# Side-chain swaps in a nanobody against a bacterial DUF7768 domain-containing protein

The target was a bacterial DUF7768 domain-containing protein: MSVWHRGGAAGFIPAARKENKLAYICSPYRGNAYKRIRNIAYARHITRVALELGYTPIATHLYLPQILNDDIPAQRRRGLKAGKDILNTCGTIIIGAKYGISEGMASEIEAATGKDTIIII

The starting nanobody, numbered sequentially rather than by an antibody scheme, was: QVQLQESGGGLVQAGGSLTLSCAVSGLTFSTSAMGWFRQAPGKEREFVAAIIVIIDSTYYTDSVKGRFTISRDNAKNTVFLQMNSLKPEDTAVYYCAALTGTIFNLRDIEGSFDYWGQGTQVTVSS

Predicted complex (target, then binder):
């Protein structure tokens, strides 16, 4: 079925395509208890900004640590791999730079080479 | 009032070097990013280089990579553009720009900047 067929189809108007702009949220997570609270709040803030900019944000560090223990190396590696798999499906990376670029963030930014990039300072 | 003032432009022979500087005055808070743009006669203004202050990250348009270096004086709100191996196609009015907001969009670099200088002419002769 083609939406572009002409020929007297009354009322045919090309549907406005809602582009689902998947955006990977890149911001820090690890640290002591204080830093983890700060970093989670910041990730929520960046996610909200992404929504306001019209993106569909995916912030894996807001949910994967509820399932995997980031303090166990094998589980951290699995979480990082899952995050990179999701990053690979996103057309955009949104980087929260307020607290600097961690080693994990730098790895994700390198993996995002060629993607659309927004830096929130 | 916030003002950006470029200096260091002039006439130089191909293969030569110039250093542009840009001083920011009238600003009571730090800039988030600073950048350089250029506009050749009959062309639209194009991005040249930018530096994101807090992460000390730099970005360059492809045609200047390896030849131009953007840097910043942390003690002053001053940004520099070191231009080496200059070519006639580098001839343009060079504009300094500053971002005081919080969003730097690499897909719309020019639209990210809030303040602009008046420009300085760089002319590269054959």
């Amino acid at each position: 079925m083609s939406v572009w067929h002409r020929g007297g189809a009354a009322g045919f108007i090309p549907a406005a395509r809602k582009e689902n702009k998947l955006a990977y949220i890149c911001s820090p997570y690890r640290g002591n208890a204080y830093k983890r609270i700060r970093n989670i709040a910041y990730a929520r803030h960046i996610t909200r900004v992404a929504l306001e900019l019209g993106y569909t944000p995916i912030a894996t560090h807001l949910y994967l640590p509820q399932i995997l223990n980031d303090d166990i190396p094998a589980q951290r590696r699995r979480g990082l791999k899952a995050g990179k798999d999701i990053l690979n499906t996103c057309g955009t990376i949104i980087i929260g730079a307020k607290y600097g670029i961690s080693e994990g963030m730098a790895s994700e930014i390198e993996a995002a080479t060629g993607k659309d990039t927004i830096i929130i300072i | 009032q916030v003002q950006l003032q470029e200096s260091g432009g002039g006439l130089v022979q191909a293969g030569g070097s110039l250093t542009l500087s840009c001083a920011v005055s009238g600003l009571t808070f730090s800039t988030s990013a600073m950048g350089w743009f250029r506009q050749a006669p009959g062309k639209e203004r194009e991005f040249v280089a930018a530096i994101i202050v807090i992460i000390d990250s730099t970005y360059y348009t492809d045609s200047v990579k390896g030849r131009f270096t953007i840097s910043r004086d942390n003690a002053k709100n001053t940004v520099f553009l070191q231009m080496n191996s200059l070519k006639p196609e580098d001839t343009a009015v060079y504009y300094c720009a500053a971002l005081t907001g919080t969003i730097f969009n690499l897909r719309d670099i020019e639209g990210s900047f809030d303040y602009w200088g008046q420009g300085t002419q760089v002319t590269v002769s054959s």

All structures and binding effects described here were predicted, not measured, and may be mistaken.

Trial 1. The nanobody received I55T in CDR2 and T102G in CDR3. Ile55 had rested against the target's loop residues Ala97, Gly100 and Ile101, while Thr102 had shared a backbone hydrogen bond with target Ile121. The variant ranked higher and became the reference, the design on which further swaps were built. The pose shifted: Thr55 kept only Ile101, and Gly102 preserved the hydrogen bond. Binder Ile52 moved from target Ile121 to Ile119, and binder Leu99 gained contact with Ile121 as Ser32 lost it. The gain may have come from this reseating, but neither swap was tested alone.

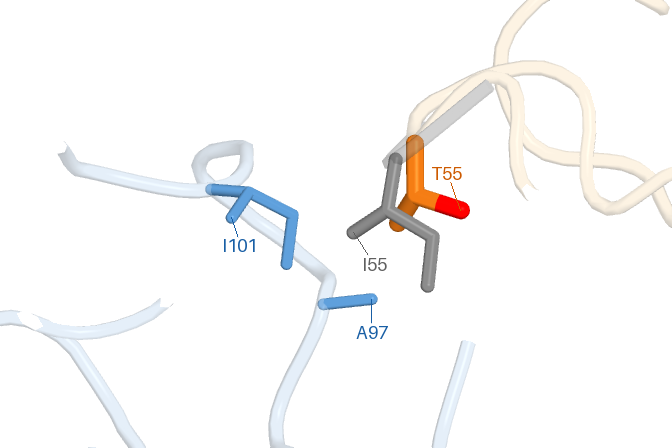
I55T near target Ala97 and Ile101, with the old binder laid onto the new pose, the old side chain gray, the new one orange and target residues blue. Dashes in these pictures mark polar contacts in a single prediction; only those that persist from model to model count as bonds in the text.

Trial 2. S32H in CDR1 was paired with Y59F in CDR2. Ser32 had only grazed target Ile121, and Tyr59 the target's strand residue Ile119. Predicted binding was much weaker, and no reliable pose emerged. Such light contacts did not explain so large a loss.

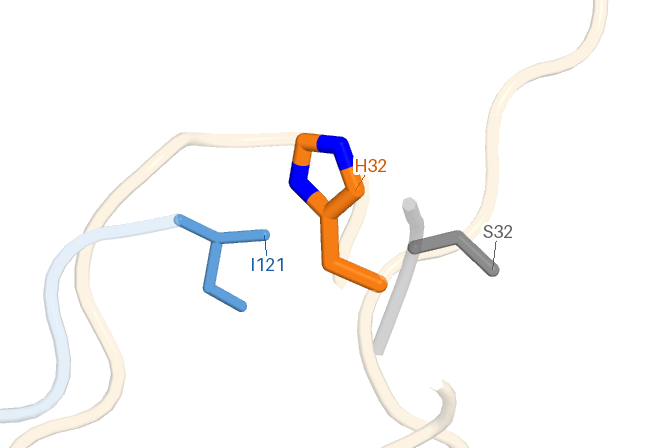
S32H beside target Ile121.

Trial 3. Y59V shortened the side chain near target Ile119, and L106V altered a CDR3 leucine that lay against target Thr117 and hydrogen-bonded to its backbone. This design ranked far below the reference and could not be placed with confidence. Valine branches close to the backbone and has less reach than either original residue, so packing may have suffered at either site.

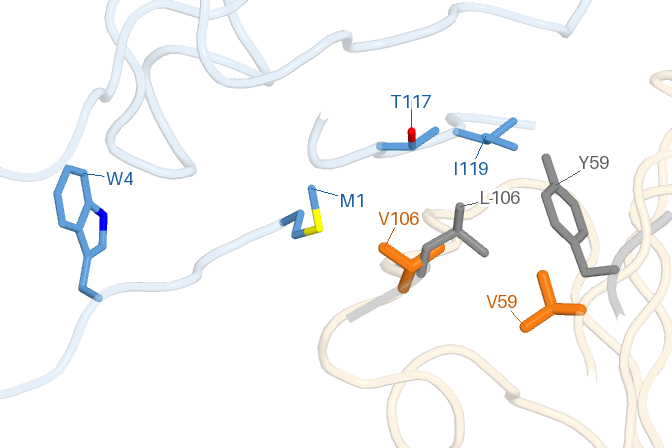
L106V and Y59V with target Met1, Trp4, Thr117 and Ile119.

Trial 4. G102T, L106N and R107Y all fell in CDR3. Gly102 had bonded to the backbone of target Ile121, Leu106 had held Thr117, and Arg107 had formed a salt bridge with Asp116. The result was far weaker predicted binding, without a dependable pose. Tyrosine cannot supply arginine's positive charge, and asparagine lacks leucine's nonpolar surface; either loss could have mattered.

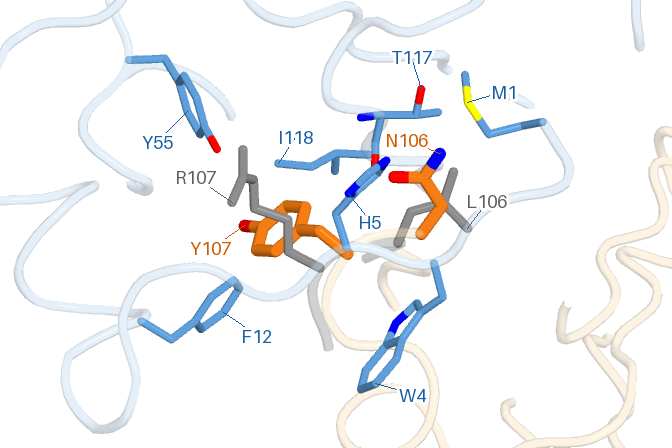
R107Y and L106N laid onto the earlier design's pose, with target residues including Trp4, Phe12, Thr117 and Ile118.

Trial 5. R107Y was next combined with A33S and I54V. Besides the salt-bridging arginine, these replaced Ala33, which brushed target Ile121, and Ile54, which sat against target Ala97, Lys98 and Gly100. The variant ranked much lower, and its placement was uncertain. Removal of the charge facing Asp116 was again a plausible cause, though reduced packing on the target loop could also have contributed.

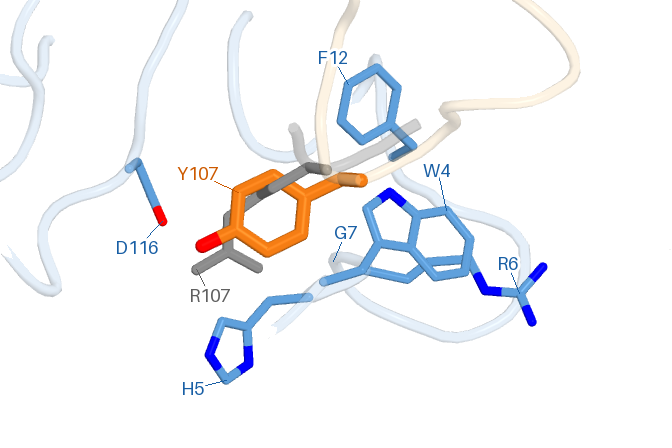
R107Y laid onto the earlier design's pose, with target residues including Trp4, Phe12 and Asp116.

Trial 6. The swaps were G102I, N105W and L106I. Gly102 and Leu106 had made backbone bonds to target Ile121 and Thr117, respectively, and Asn105 had lightly touched Thr117 and Ile118. Predicted binding weakened sharply, and no trustworthy pose was found. Added bulk and altered branching may have kept CDR3 from lying along the target strand.

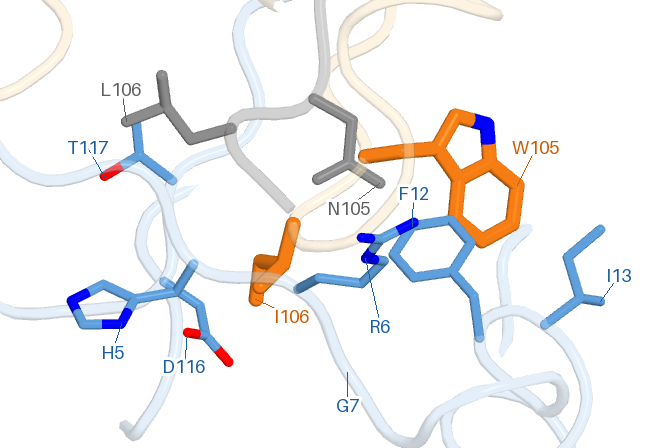
L106I and N105W laid onto the earlier design's pose, with target residues including Phe12, Ile13, Asp116 and Thr117.

Trial 7. CDR3 received F104L, R107K and I109P. Phe104 had packed against target Ile119 and bonded to its backbone, Arg107 had paired with Asp116, and the binder's Ile109 had touched target Trp4. The design ranked higher, and all three swaps passed into the reference. In a shifted pose, Leu104 and Lys107 kept their predecessors' interactions, while Pro109 made no lasting contact. Binder Thr55 gained target Ala97 and Gly100, and Leu106 reached Ile119. Keeping the nonpolar character at 104 and the charge at 107 probably let the loop resettle without losing its anchors, although no single swap could be credited.

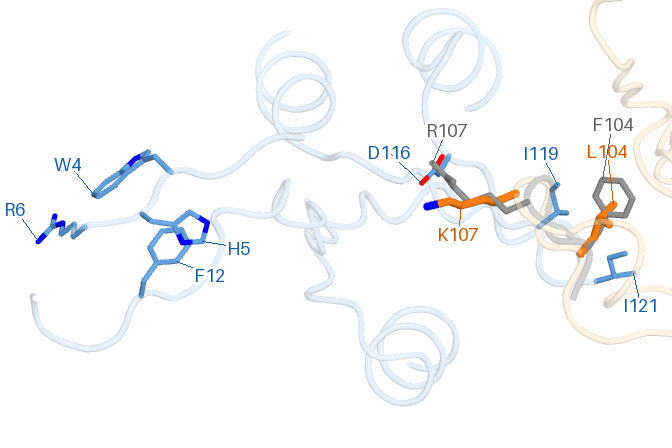
R107K and F104L with target residues including Trp4, Asp116, Ile119 and Ile121.

Trial 8. T31F and G101D changed two binder residues at the fringe of target Ile121, and L106V changed the leucine that now spanned Thr117 and Ile119. Against the new reference, this variant ranked far lower and yielded no reliable pose. Valine at 106 had now appeared in two large losses, suggesting that leucine's reach mattered, though a ring or a negative charge near Ile121 might also have fitted poorly.

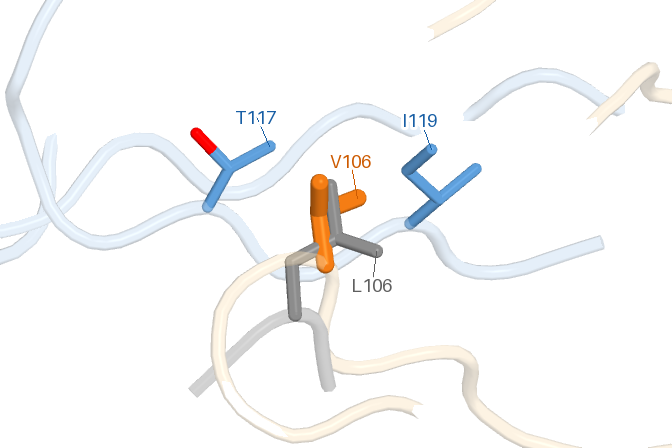
L106V beside target Thr117 and Ile119.

Trial 9. I54L, G102F and N105F were made together. Ile54 had skimmed target Ala97 and Lys98, Gly102 had bonded to Ile121, and Asn105 had rested on Ile118. Predicted binding was much weaker. Phe102 kept the backbone bond, Phe105 added target Leu53 to its Ile118 contact, and Leu54 only brushed Lys98. Elsewhere, binder Ile52 lost Ile119 and Thr55 lost Ala97. The new CDR3 packing may have come at the expense of CDR2's fit.

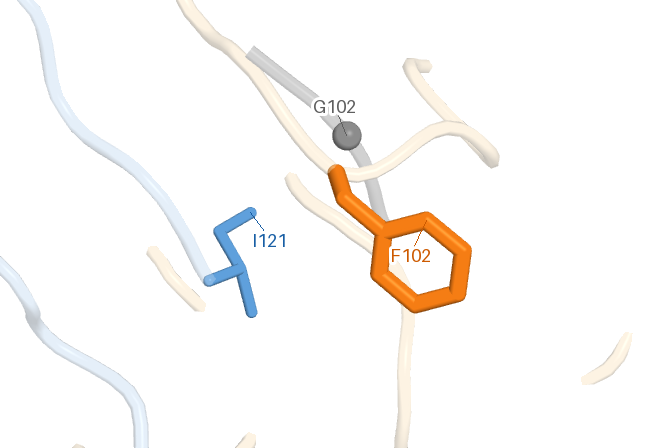
G102F beside target Ile121.

Trial 10. S32R replaced a serine with no stable target contact, and G102T replaced the glycine bonded to target Ile121. The ranking was essentially unchanged, so the reference was retained. Arg32 reached Ile121 and Thr102 kept the backbone bond, but binder Thr55 lost target Ala97. These changes may have offset each other, or each may have mattered little.

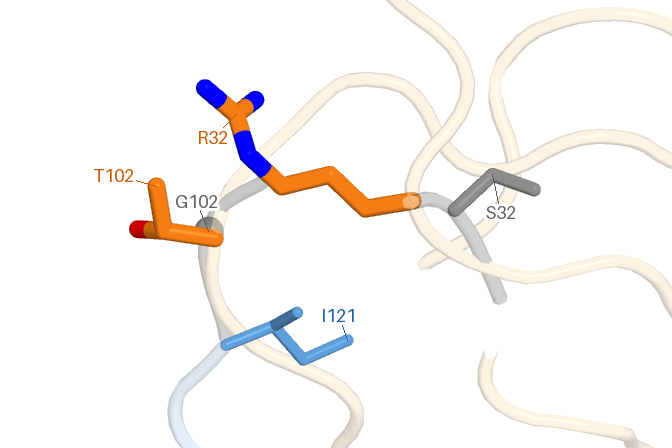
G102T and S32R around target Ile121.

Trial 11. G102T was tried again, with T55A and Y59W. Gly102 had supplied the bond to target Ile121, Thr55 had contacted Ala97, Gly100 and Ile101, and Tyr59 had leaned on Ile119 alone. Predicted binding was stronger, and this design became the reference. Trp59 spanned three target isoleucines: Ile95 and Ile119 in strands and Ile109 in a helix. Ala55 only grazed the target loop and Thr102 kept the backbone bond, while binder Ser32 and Ile54 settled against Ile121 and Lys98, respectively. The broad indole ring probably suited this nonpolar patch, though its effect was not isolated.

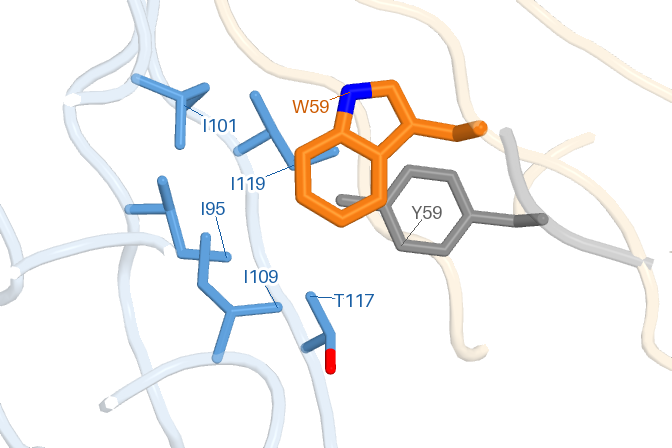
Y59W among target Ile95, Ile101, Ile109, Thr117 and Ile119.

Trial 12. T102F and L106P changed the residues bonded to the target backbone at Ile121 and Thr117; Leu106 had also packed against Thr117 and Ile119. The variant fell far below the reference and had no convincing pose. Proline lacks a backbone amide hydrogen and restricts the chain's shape, so it plausibly disrupted the strand pairing. The ring at 102 may have added to the loss.

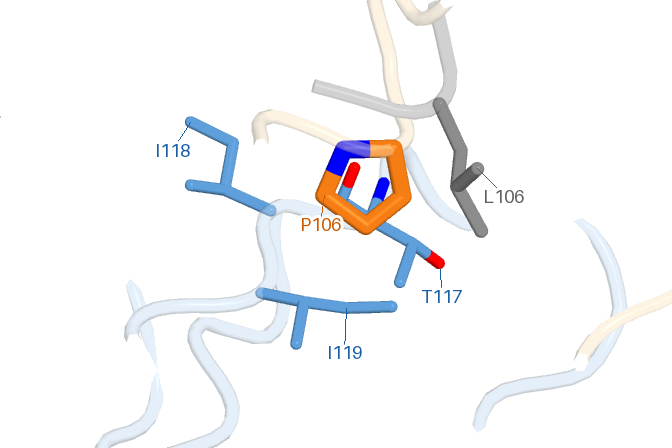
L106P laid onto the earlier design's pose, beside target Thr117, Ile118 and Ile119.

Trial 13. This trial combined I54W, W59V and N105V. Ile54 had lain against target Lys98, Trp59 had covered the three isoleucines, and Asn105 had made only glancing contact with Thr117 and Ile118. Much weaker predicted binding followed, and the pose was unresolved. Valine was probably too small to cover the patch under Trp59, although the other swaps could have shared responsibility.

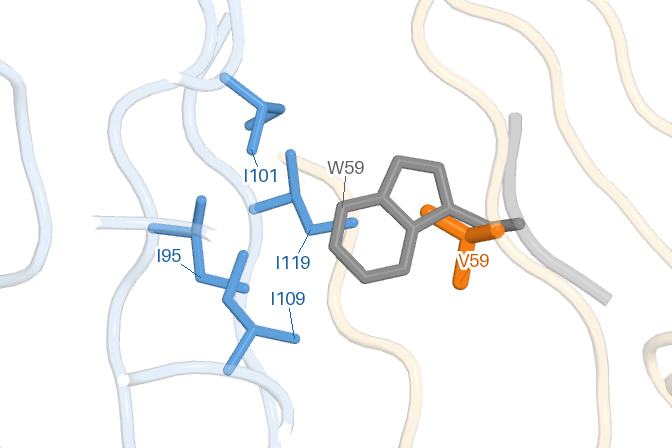
W59V with target Ile95, Ile101, Ile109 and Ile119.

Trial 14. S32E, I54W and L104W replaced residues that packed against target Ile121, Lys98 and Ile119, respectively. The design ranked much lower. Glu32 still touched Ile121, and Trp104 kept both the packing and the backbone bond at Ile119, while Trp54 scarcely reached Lys98. These modest changes did not account for the size of the drop; crowding, or a charge against nonpolar surface, may have contributed.

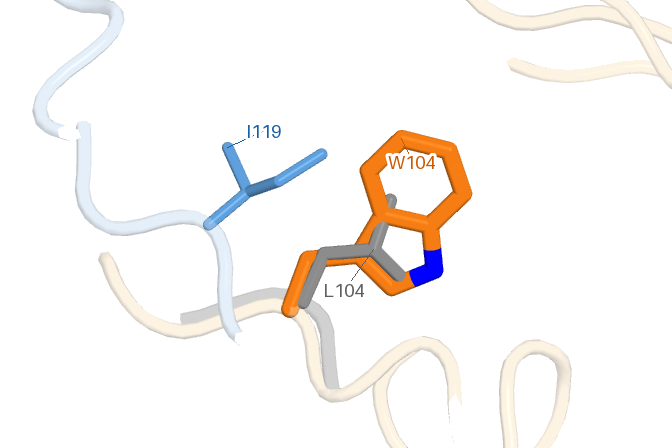
L104W beside target Ile119.

Trial 15. W59M replaced the ring lying on target Ile95, Ile109 and Ile119, and T102L replaced the threonine bonded to Ile121. Predicted binding was far weaker. Met59 retained only Ile119, whereas Leu102 kept the backbone bond and added packing against Ile121. That extra contact apparently could not make up for uncovering the isoleucine patch, and a larger residue at 102 may have carried its own cost.

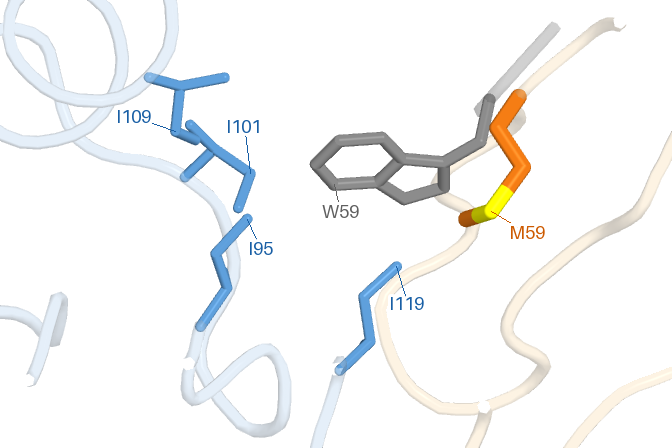
W59M with target Ile95, Ile101, Ile109 and Ile119.

The best design overall came from trial 11. It ranked far higher than the start, with a moderately confident predicted interface. It carried I55A, Y59W, F104L, R107K and I109P, position 102 having returned to threonine.

Its sequence was: QVQLQESGGGLVQAGGSLTLSCAVSGLTFSTSAMGWFRQAPGKEREFVAAIIVIADSTWYTDSVKGRFTISRDNAKNTVFLQMNSLKPEDTAVYYCAALTGTILNLKDPEGSFDYWGQGTQVTVSS

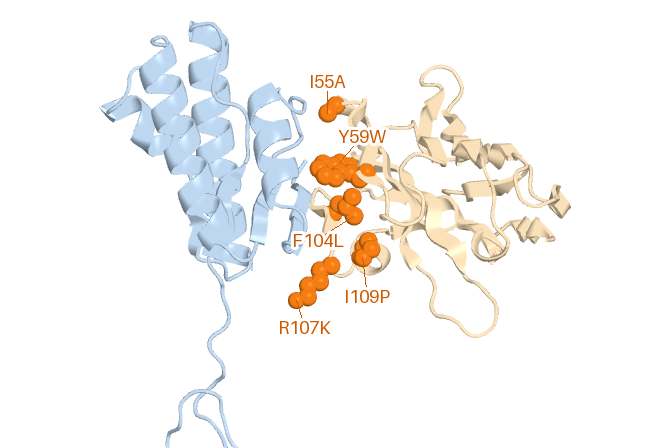
The whole final complex, with the target pale blue, the binder pale orange and side chains that differ from the start as orange spheres.

Against this target, the predictions favored a CDR3 running along the terminal strand, with binder positions 102, 104 and 106 making backbone hydrogen bonds to target Ile121, Ile119 and Thr117. The preferred side chains were glycine or threonine at 102, leucine at 104 and 106, and a positive residue at 107 facing target Asp116. Binder Ile103, never varied, rested on target Leu53. Outside CDR3, the predictions favored tryptophan at 59 across target Ile95, Ile109 and Ile119, supported by binder Ser32 and Ile52 on Ile121 and by Ile54 on Lys98. A small residue sufficed at 55.

The predictions disfavored designs that replaced binder Leu106, Ile54 or Asn105, removed the charge at 107, shrank position 59, or put a larger nonpolar residue at 102 or tryptophan at 104. Because swaps always came in groups, these were patterns rather than isolated effects. Added nonpolar bulk was not enough by itself: it accompanied stronger predicted binding where it covered the isoleucine patch and left the strand pairing and salt bridge intact.